Changing a minibinder against a bacterial DUF6194 domain-containing protein

The binder covers a surface of the DUF6194 domain-containing protein built mainly from strands and loops, where aromatic and other nonpolar side chains lie among polar and charged ones. All structures and outcomes here come from computational prediction, not measurement, so real binding may differ.

Target sequence: MTEDEIRRLLSGSPSVQVQVATCGDGSPEMAWGDTFFFTRDEHGMARKMPFATIVTKDYRGFDMASKLDRGGLFRLNIELGREAFTELFGFAPRELEKRRGDIDYAALDIWFPHPIYGAQGWSSIINPSSASAERAKALLALARERSLKRGG

Starting binder, 77 residues: VLFFTLYEGGKVKFYIYENGEIKEYTKEEFKKKMKEYLKSNFKPTEELLKEVDDFFDDPDQAPSPPFLQIYLINRLK

Predicted complex (target, then binder):
Amino acid sequence: MTEDEIRRLLSGSPSVQVQVATCGDGSPEMAWGDTFFFTRDEHGMARKMPFATIVTKDYRGFDMASKLDRGGLFRLNIELGREAFTELFGFAPRELEKRRGDIDYAALDIWFPHPIYGAQGWSSIINPSSASAERAKALLALARERSLKRGG
Amino acid sequence: VLFFTLYEGGKVKFYIYENGEIKEYTKEEFKKKMKEYLKSNFKPTEELLKEVDDFFDDPDQAPSPPFLQIYLINRLK
Repeated sequence: MTEDEIRRLLSGSPSVQVQVATCGDGSPEMAWGDTFFFTRDEHGMARKMPFATIVTKDYRGFDMASKLDRGGLFRLNIELGREAFTELFGFAPRELEKRRGDIDYAALDIWFPHPIYGAQGWSSIINPSSASAERAKALLALARERSLKRGG
Repeated sequence: VLFFTLYEGGKVKFYIYENGEIKEYTKEEFKKKMKEYLKSNFKPTEELLKEVDDFFDDPDQAPSPPFLQIYLINRLK
């Protein structure tokens, strides 16, 4: 899957706002090129929290475990919540701290807990292959629906 | 500049990334700096500035660092 494919997939839903952070929108320079996927509230406004993001670079001193600066890489991040996270990884988000030593956050086409927000039920995959595409679509749909039901 | 929070040792901690450095701040200093950032770069309404306080003063809010900053910028468009 490419970044453009993921953006097009989610842009097809009127309940989703897709935002690419740019210089022209006032976003901080560190975030430029990253994508944020929000559900819309009943007024058509983006909710406060995205249900998925795409990051394309290391955030020095903050989010560097995936080593995205190697070139041609992006990390798709999806808020799964407790149940789907547990189903995907075989352990609950609250158990993550005991497992961090076993996780390769730089692996390509492998699902892993989000390096920073995994304890809050976020998952990640770097450059999902065509073999991972159906699961990625299913998890994105689950996260979108979860976001719509929570109200943001 | 990025404003973010993390859950560490059972509490939310407040960080600002600027000029290649991360510094921790108190909640009140963090909110003040975020409002100064918004005022310096945009024309925020008093309602938007109140949303900053409402968000970070809510004890039940999850840590939500760069995403809230992006959300607030979207409101200014």

Each variant is made from the best design so far and compared with it. Changed residues always belong to the binder.

1. Problem: Leu6, in the first strand, rests against target Tyr117. Is the Leu6Lys variant predicted to gain or lose affinity? Solution: It gains predicted affinity, and the change is kept. Lys6 lies against target Phe62 and Ile116 instead. Lysine may suit this spot because its carbon chain can cover nonpolar groups while its charged tip stays exposed.

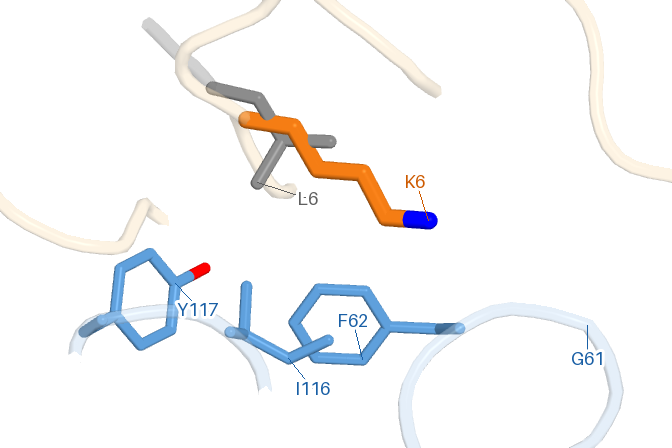
Leu6Lys, with the old side chain in gray, the new one in orange, and target Gly61, Phe62, Ile116 and Tyr117 in blue. These views use one predicted model apiece and draw its polar contacts as dashes; the discussion ignores those that don't recur across predictions.

2. Problem: Lys6 contacts target Phe62 and Ile116, while Gln69, in the third helix, meets target Pro28. Are Lys6Leu and Gln69Leu a gain-of-affinity pair? Solution: No, they reduce predicted affinity and are dropped. Leu6 returns to target Tyr117, and Leu69 still meets Pro28. Undoing the previous gain probably accounts for at least part of the loss.

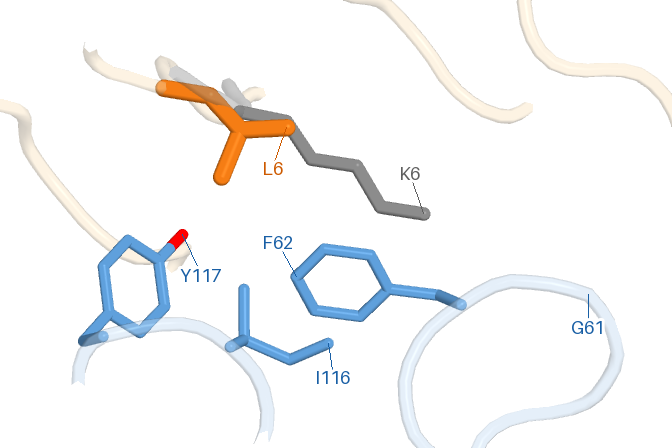
Lys6Leu beside target Phe62, Ile116 and Tyr117.

3. Problem: Loop residue Phe42 lies against target Gly26, and Glu51, in the second helix, grazes target Lys48. Do Phe42Ile and Glu51Gln reduce the binder's hold? Solution: Yes, the predicted hold is reduced, and neither is kept. Ile42 only brushes target Asp25 and Gly26, and Gln51 has no lasting contact. Lost ring packing or weaker attraction to Lys48 could be responsible.

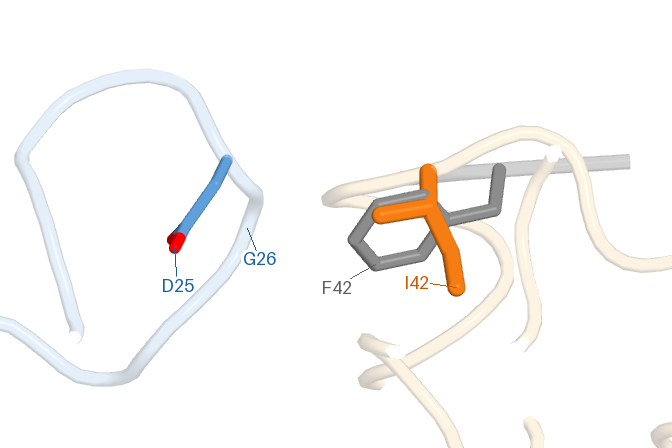
Phe42Ile beside target Asp25 and Gly26.

4. Problem: Ser40, in the first helix, has no stable target contact. Loop residue Ser64 grazes target Met49 and Tyr117, and Pro66, in the third helix, grazes target Phe62. Would a variant with Ser40Lys, Ser64Phe and Pro66Lys outcompete the best design so far? Solution: Yes, it is predicted to win by a wide margin, and all three changes carry forward. Phe64 nestles against target Met49, Tyr117, Gln120 and Trp122, while Lys66 lies along target Tyr59 and hydrogen-bonds to it. Lys40 finds no steady partner. Filling an aromatic patch and adding a hydrogen bond may both help, but their shares cannot be separated.

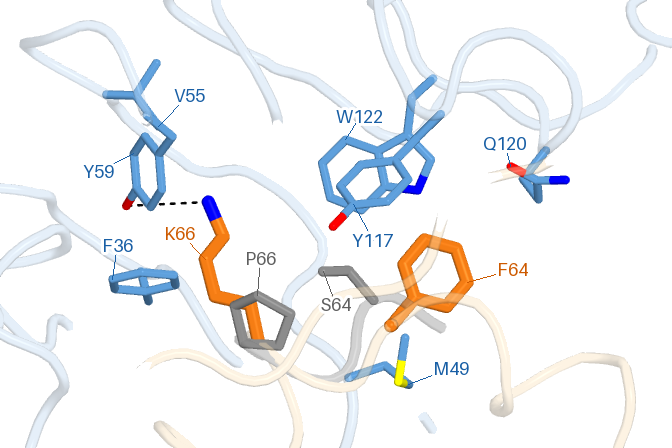
Ser64Phe and Pro66Lys among target Met49, Tyr59, Tyr117, Gln120 and Trp122.

5. Problem: Val1, at the start of the chain, brushes target Pro28, and Phe4, in the first strand, covers target Gly61 and Phe62. Is the variant with Val1Leu and Phe4Met an improvement? Solution: No, it is a large step backward in predicted binding and is discarded. Leu1 still only brushes Pro28, and Met4 retains Phe62 alone. A hydrogen bond from the backbone of binder Gly20 to target Arg60 also disappears. A flat ring may fit this target loop better than a flexible chain, though neither change is tested alone.

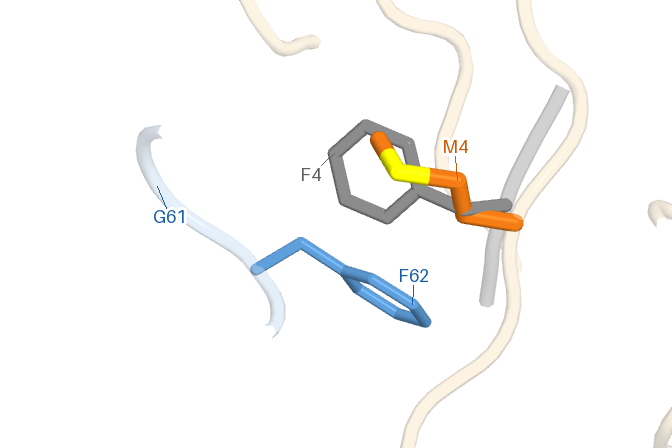
Phe4Met beside target Gly61 and Phe62.

6. Problem: In the loop before the third helix, Gln61 grazes target Lys48, and Phe64 contacts target Met49, Tyr117, Gln120 and Trp122. In the model, do Gln61Glu and Phe64Met tighten or loosen the complex? Solution: They loosen the modelled complex and are dropped. Glu61 contacts target Lys48 and Met49, forming a salt bridge with the lysine, and Met64 keeps the ring's partners. Binder Ile70, however, loses its packing and backbone hydrogen bond with target Gln19. That loss, or methionine's poorer fit among aromatic neighbours, may outweigh the salt bridge.

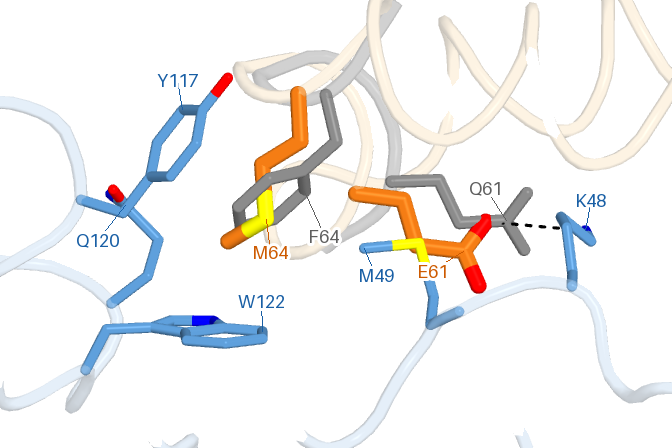
Phe64Met and Gln61Glu near target Lys48, Met49, Tyr117 and Trp122.

7. Problem: Gln61 again starts at the fringe of target Lys48, with Phe64 in the patch around target Trp122. Do Gln61His and Phe64Arg bring a gain or a loss of affinity? Solution: They bring a large predicted loss, so neither stays. His61 contacts target Lys48 and Met49. Arg64 keeps target Met49 and Tyr117 and forms a salt bridge with target Glu79, but gives up Gln120 and Trp122. A charge pair seems a poor substitute for aromatic packing, although His61 may also contribute.

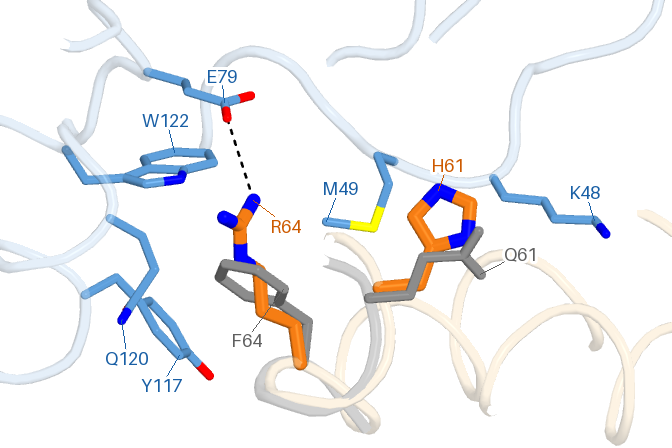
Phe64Arg and Gln61His near target Lys48, Met49, Glu79, Tyr117 and Trp122.

8. Problem: Phe67, in the third helix, sits among target Phe36, Met49, Pro50, Thr53, Tyr117 and Trp122. Is Phe67Val a gain-of-affinity substitution? Solution: No, predicted affinity falls sharply, and Phe67 stays. The variant cannot be placed reliably on the target, so its contacts are unknown. Valine is probably too short to fill this largely nonpolar pocket.

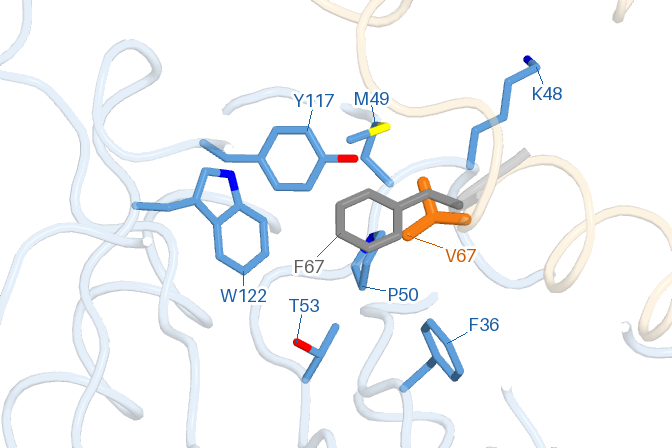
Phe67Val with target Phe36, Met49, Pro50, Thr53, Tyr117 and Trp122.

9. Problem: Late in the third helix, Ile73 contacts target Gly26 and Ser27, and Asn74 hydrogen-bonds to target Gln17 and Gln19. Do Ile73Val and Asn74Arg weaken the binder's hold? Solution: No, the predicted hold becomes firmer, and both are kept. Val73 adds target Asp25. Arg74 keeps a hydrogen bond to Gln19, lies against target Gln19, Phe38 and Ala46, and bonds to the backbone of target Ala46 and Arg47. Arginine's reach and valine's fit may each help, so the gain belongs to the pair.

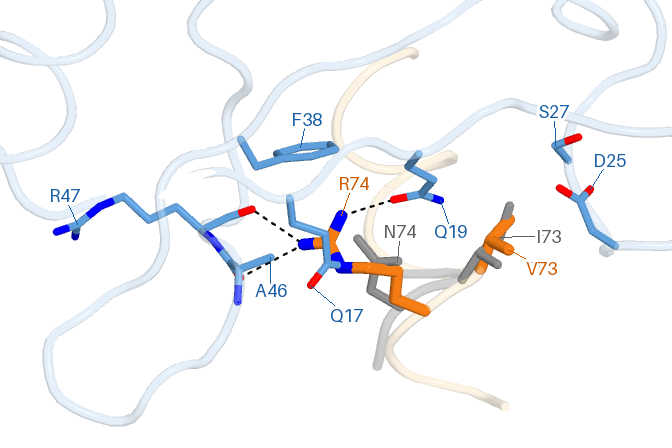
Asn74Arg and Ile73Val near target Gln19, Asp25, Ser27, Phe38, Ala46 and Arg47.

10. Problem: Gln61 brushes target Lys48, and Phe67 fills the pocket that includes target Phe36 and Trp122. Would a variant with Gln61Phe and Phe67Leu outcompete the best design so far? Solution: No, it is expected to lose heavily and is set aside. Phe61 has no steady partner. Leu67 keeps target Phe36, Met49 and Pro50 but misses Thr53, Tyr117 and Trp122, suggesting that a partly empty pocket contributes to the loss.

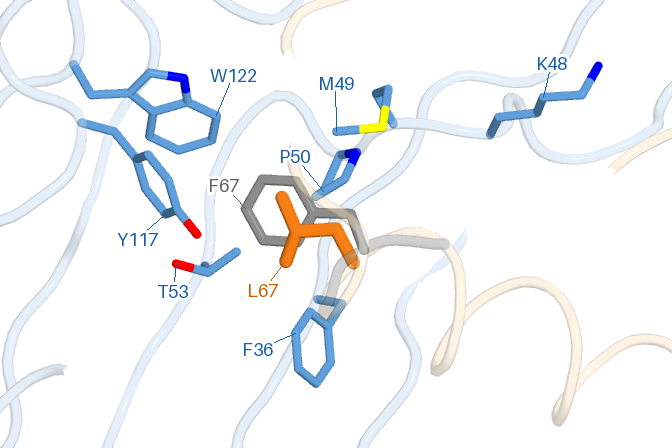
Phe67Leu among target Phe36, Met49, Pro50, Thr53, Tyr117 and Trp122.

11. Problem: Phe67 occupies that same pocket, and Gln69 rests on target Pro28. Is the variant with Phe67Leu and Gln69Leu an improvement? Solution: No, it is a major step backward in predicted binding and is not kept. No trustworthy bound arrangement emerges, so contacts cannot explain the result. Both the smaller pocket residue and the loss of a polar side chain could matter.

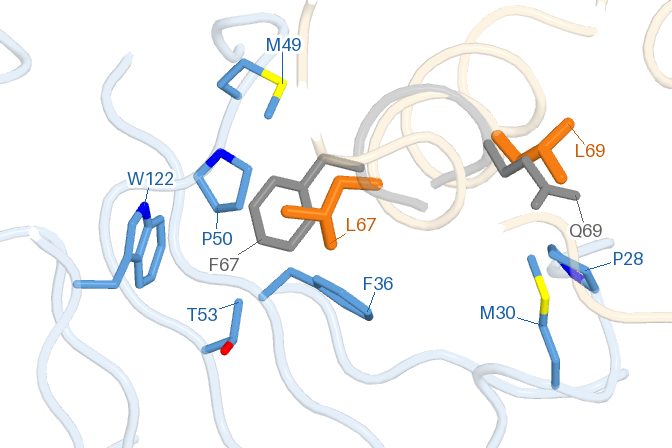
Phe67Leu and Gln69Leu with target Pro28, Met30, Phe36, Met49 and Trp122.

12. Problem: Leu2, in the first strand, contacts target Pro28, Met30 and Tyr59. Pro65 begins the third helix without a steady target contact, and Phe67 spans its pocket. In the model, do Leu2Phe, Pro65Ile and Phe67Leu tighten or loosen the complex? Solution: They greatly loosen the modelled complex and are dropped. Phe2 trades target Pro28 for Phe62, Ile65 gains no partner, and Leu67 again misses target Thr53, Tyr117 and Trp122. The repeated losses point toward Phe67Leu, though it never appears alone.

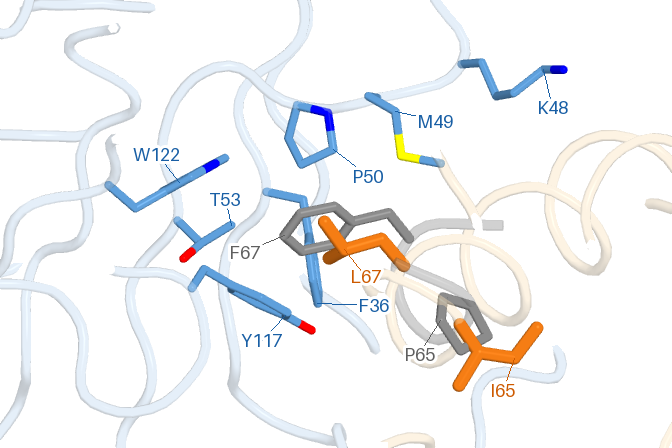
Phe67Leu and Pro65Ile near target Phe36, Met49, Tyr117 and Trp122.

13. Problem: In the first strand, Phe4 leans on target Phe62, and Thr5 grazes target Phe62 and Ile116. Phe67 sits in its pocket. Does a variant with Phe4Ala, Thr5Met and Phe67Lys gain or lose affinity? Solution: It loses a great deal of predicted affinity and is discarded. Its position on the target is uncertain. Removing two rings and offering a charge to a nonpolar pocket are plausible causes.

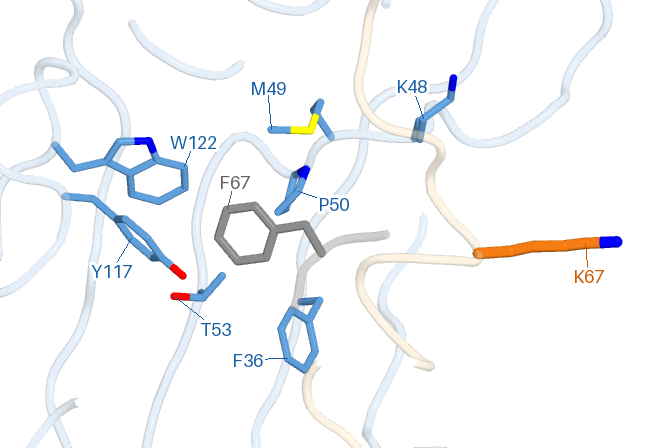
Phe67Lys, with the variant overlaid on the earlier design's pose, among target Phe36, Met49, Pro50 and Trp122.

14. Problem: Thr5 only skims target Phe62 and Ile116, and Leu68, in the third helix, has no lasting target contact. Are Thr5Ala and Leu68Phe a gain-of-affinity pair? Solution: Yes, predicted affinity improves, and both carry forward. Ala5 skims the same residues, and Phe68 gains no target partner, so the contacts do not explain the gain. An effect on the binder's own fold is possible.

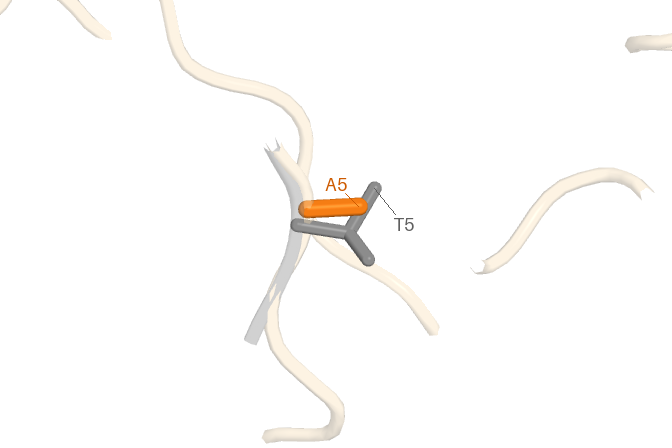
Thr5Ala, with no target residue close enough to be drawn.

15. Problem: Gln69 lies against target Pro28. Does Gln69Leu alone reduce the binder's hold? Solution: Yes, the predicted hold is greatly reduced, and Gln69 stays. Leu69 only grazes Pro28 here. Since it kept that contact in variant 2, which also lost ground, packing may not be the whole explanation, and glutamine's polar end may matter.

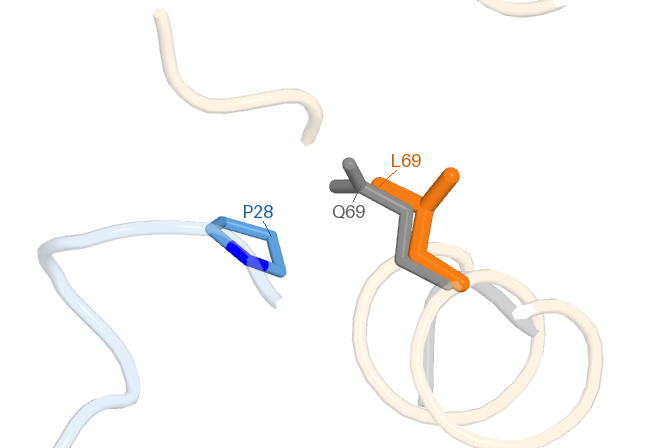
Gln69Leu beside target Pro28.

16. Problem: Gln61 grazes target Lys48, and Phe64 covers target Met49, Tyr117, Gln120 and Trp122. Arg74 contacts target Phe38 and hydrogen-bonds to target Gln19, Ala46 and Arg47. Would a variant with Gln61Gly, Phe64Leu and Arg74Phe outcompete the best design so far? Solution: No, it is predicted to fall far behind and is dropped. Gly61 has no stable contact, and Leu64 keeps only Met49 and Tyr117. Phe74 lies against target Gln19, Val20, Ala21, Phe36 and Phe38 without arginine's hydrogen bonds. Reduced packing at 64, lost polar bonds and a floppier loop could all contribute.

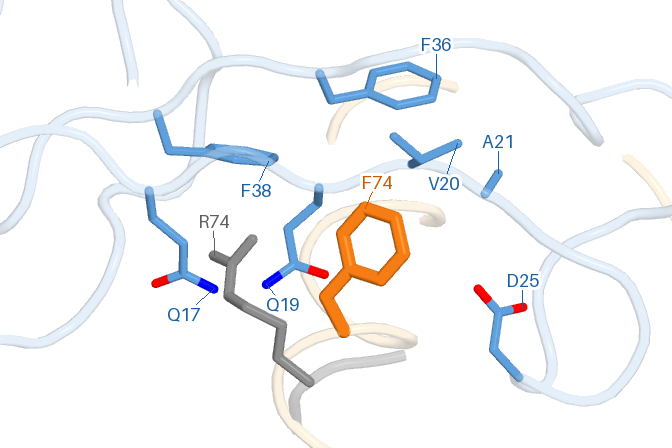
Arg74Phe near target Gln19, Val20, Ala21, Phe36 and Phe38.

17. Problem: Val73 contacts target Asp25 and Ser27, while Arg74 reaches target Gln19, Phe38, Ala46 and Arg47. Is the variant with Val73Leu and Arg74Asn an improvement? Solution: No, predicted binding is about on par, and the best design so far stands. Leu73 contacts target Gly26 and Ser27, and Asn74 hydrogen-bonds to target Gln17 and Gln19. Binder Tyr71 picks up target Phe38 and Arg47, perhaps compensating for the shorter side chain. Arginine therefore appears not to be essential.

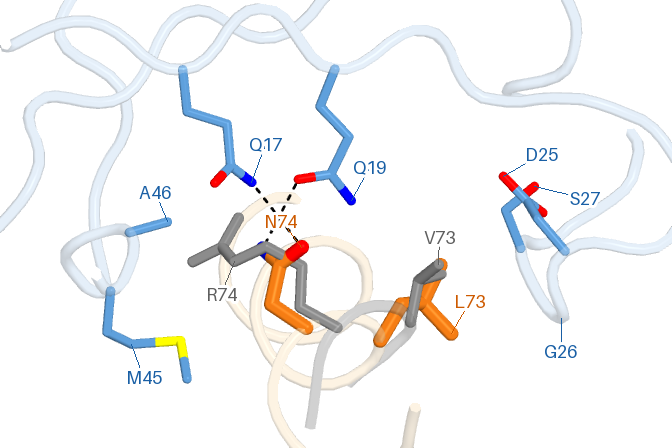
Arg74Asn and Val73Leu near target Gln17, Gln19, Asp25, Gly26, Ser27 and Ala46.

18. Problem: Loop residue Pro63 brushes target Tyr117, and Lys66 hydrogen-bonds to target Tyr59. Ile70, in the third helix, contacts target Gln19, Phe36 and Phe38, with its backbone bonded to Gln19. In the model, do Pro63Tyr, Lys66Asn and Ile70His tighten or loosen the complex? Solution: They loosen the modelled complex severely, and none is kept. Tyr63 meets target Gln120, Asn66 contacts target Phe62 and hydrogen-bonds to Tyr117, and His70 rests on target Pro28 and Phe36. These contacts apparently fail to replace those lost with Tyr59, Gln19 and Phe38, but no single change can be blamed.

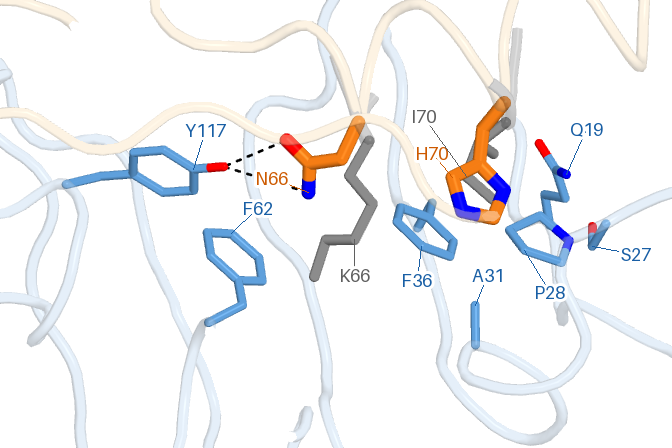
Ile70His and Lys66Asn near target Gln19, Pro28, Phe36, Phe62 and Tyr117.

The best design overall is variant 14, which is predicted to bind far better than the start and has a confidently modelled interface. It carries Thr5Ala, Leu6Lys, Ser40Lys, Ser64Phe, Pro66Lys, Leu68Phe, Ile73Val and Asn74Arg.

Final binder: VLFFAKYEGGKVKFYIYENGEIKEYTKEEFKKKMKEYLKKNFKPTEELLKEVDDFFDDPDQAPFPKFFQIYLVRRLK

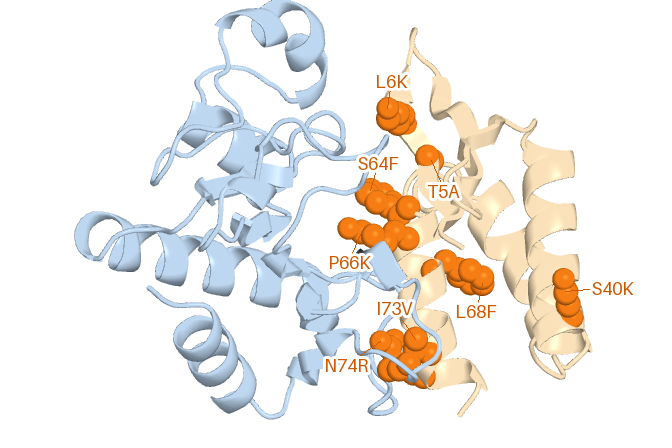
The whole final complex, with the target in pale blue, the binder in pale orange, and side chains that differ from the start as orange spheres.

The predictions favor an interface carried by the binder's third helix and the loop before it. Phenylalanine is preferred at 67, in the pocket between target Phe36, Met49 and Trp122, and at 64, beside target Tyr117 and Gln120. Glutamine is preferred to leucine at 69. Evidence from combined changes supports lysine at 66 against target Tyr59, nonpolar isoleucine at 70, and a hydrogen-bonding side chain at 74 facing target Gln19, where Val73 with Arg74 and Leu73 with Asn74 fare about equally. On the first strand, the predictions favor lysine at 6 and, less certainly, an aromatic ring at 4, both against target Phe62.

They disfavor smaller or charged residues at 67, leucine at 69, and giving up the ring at 64, even in variants that gain a salt bridge.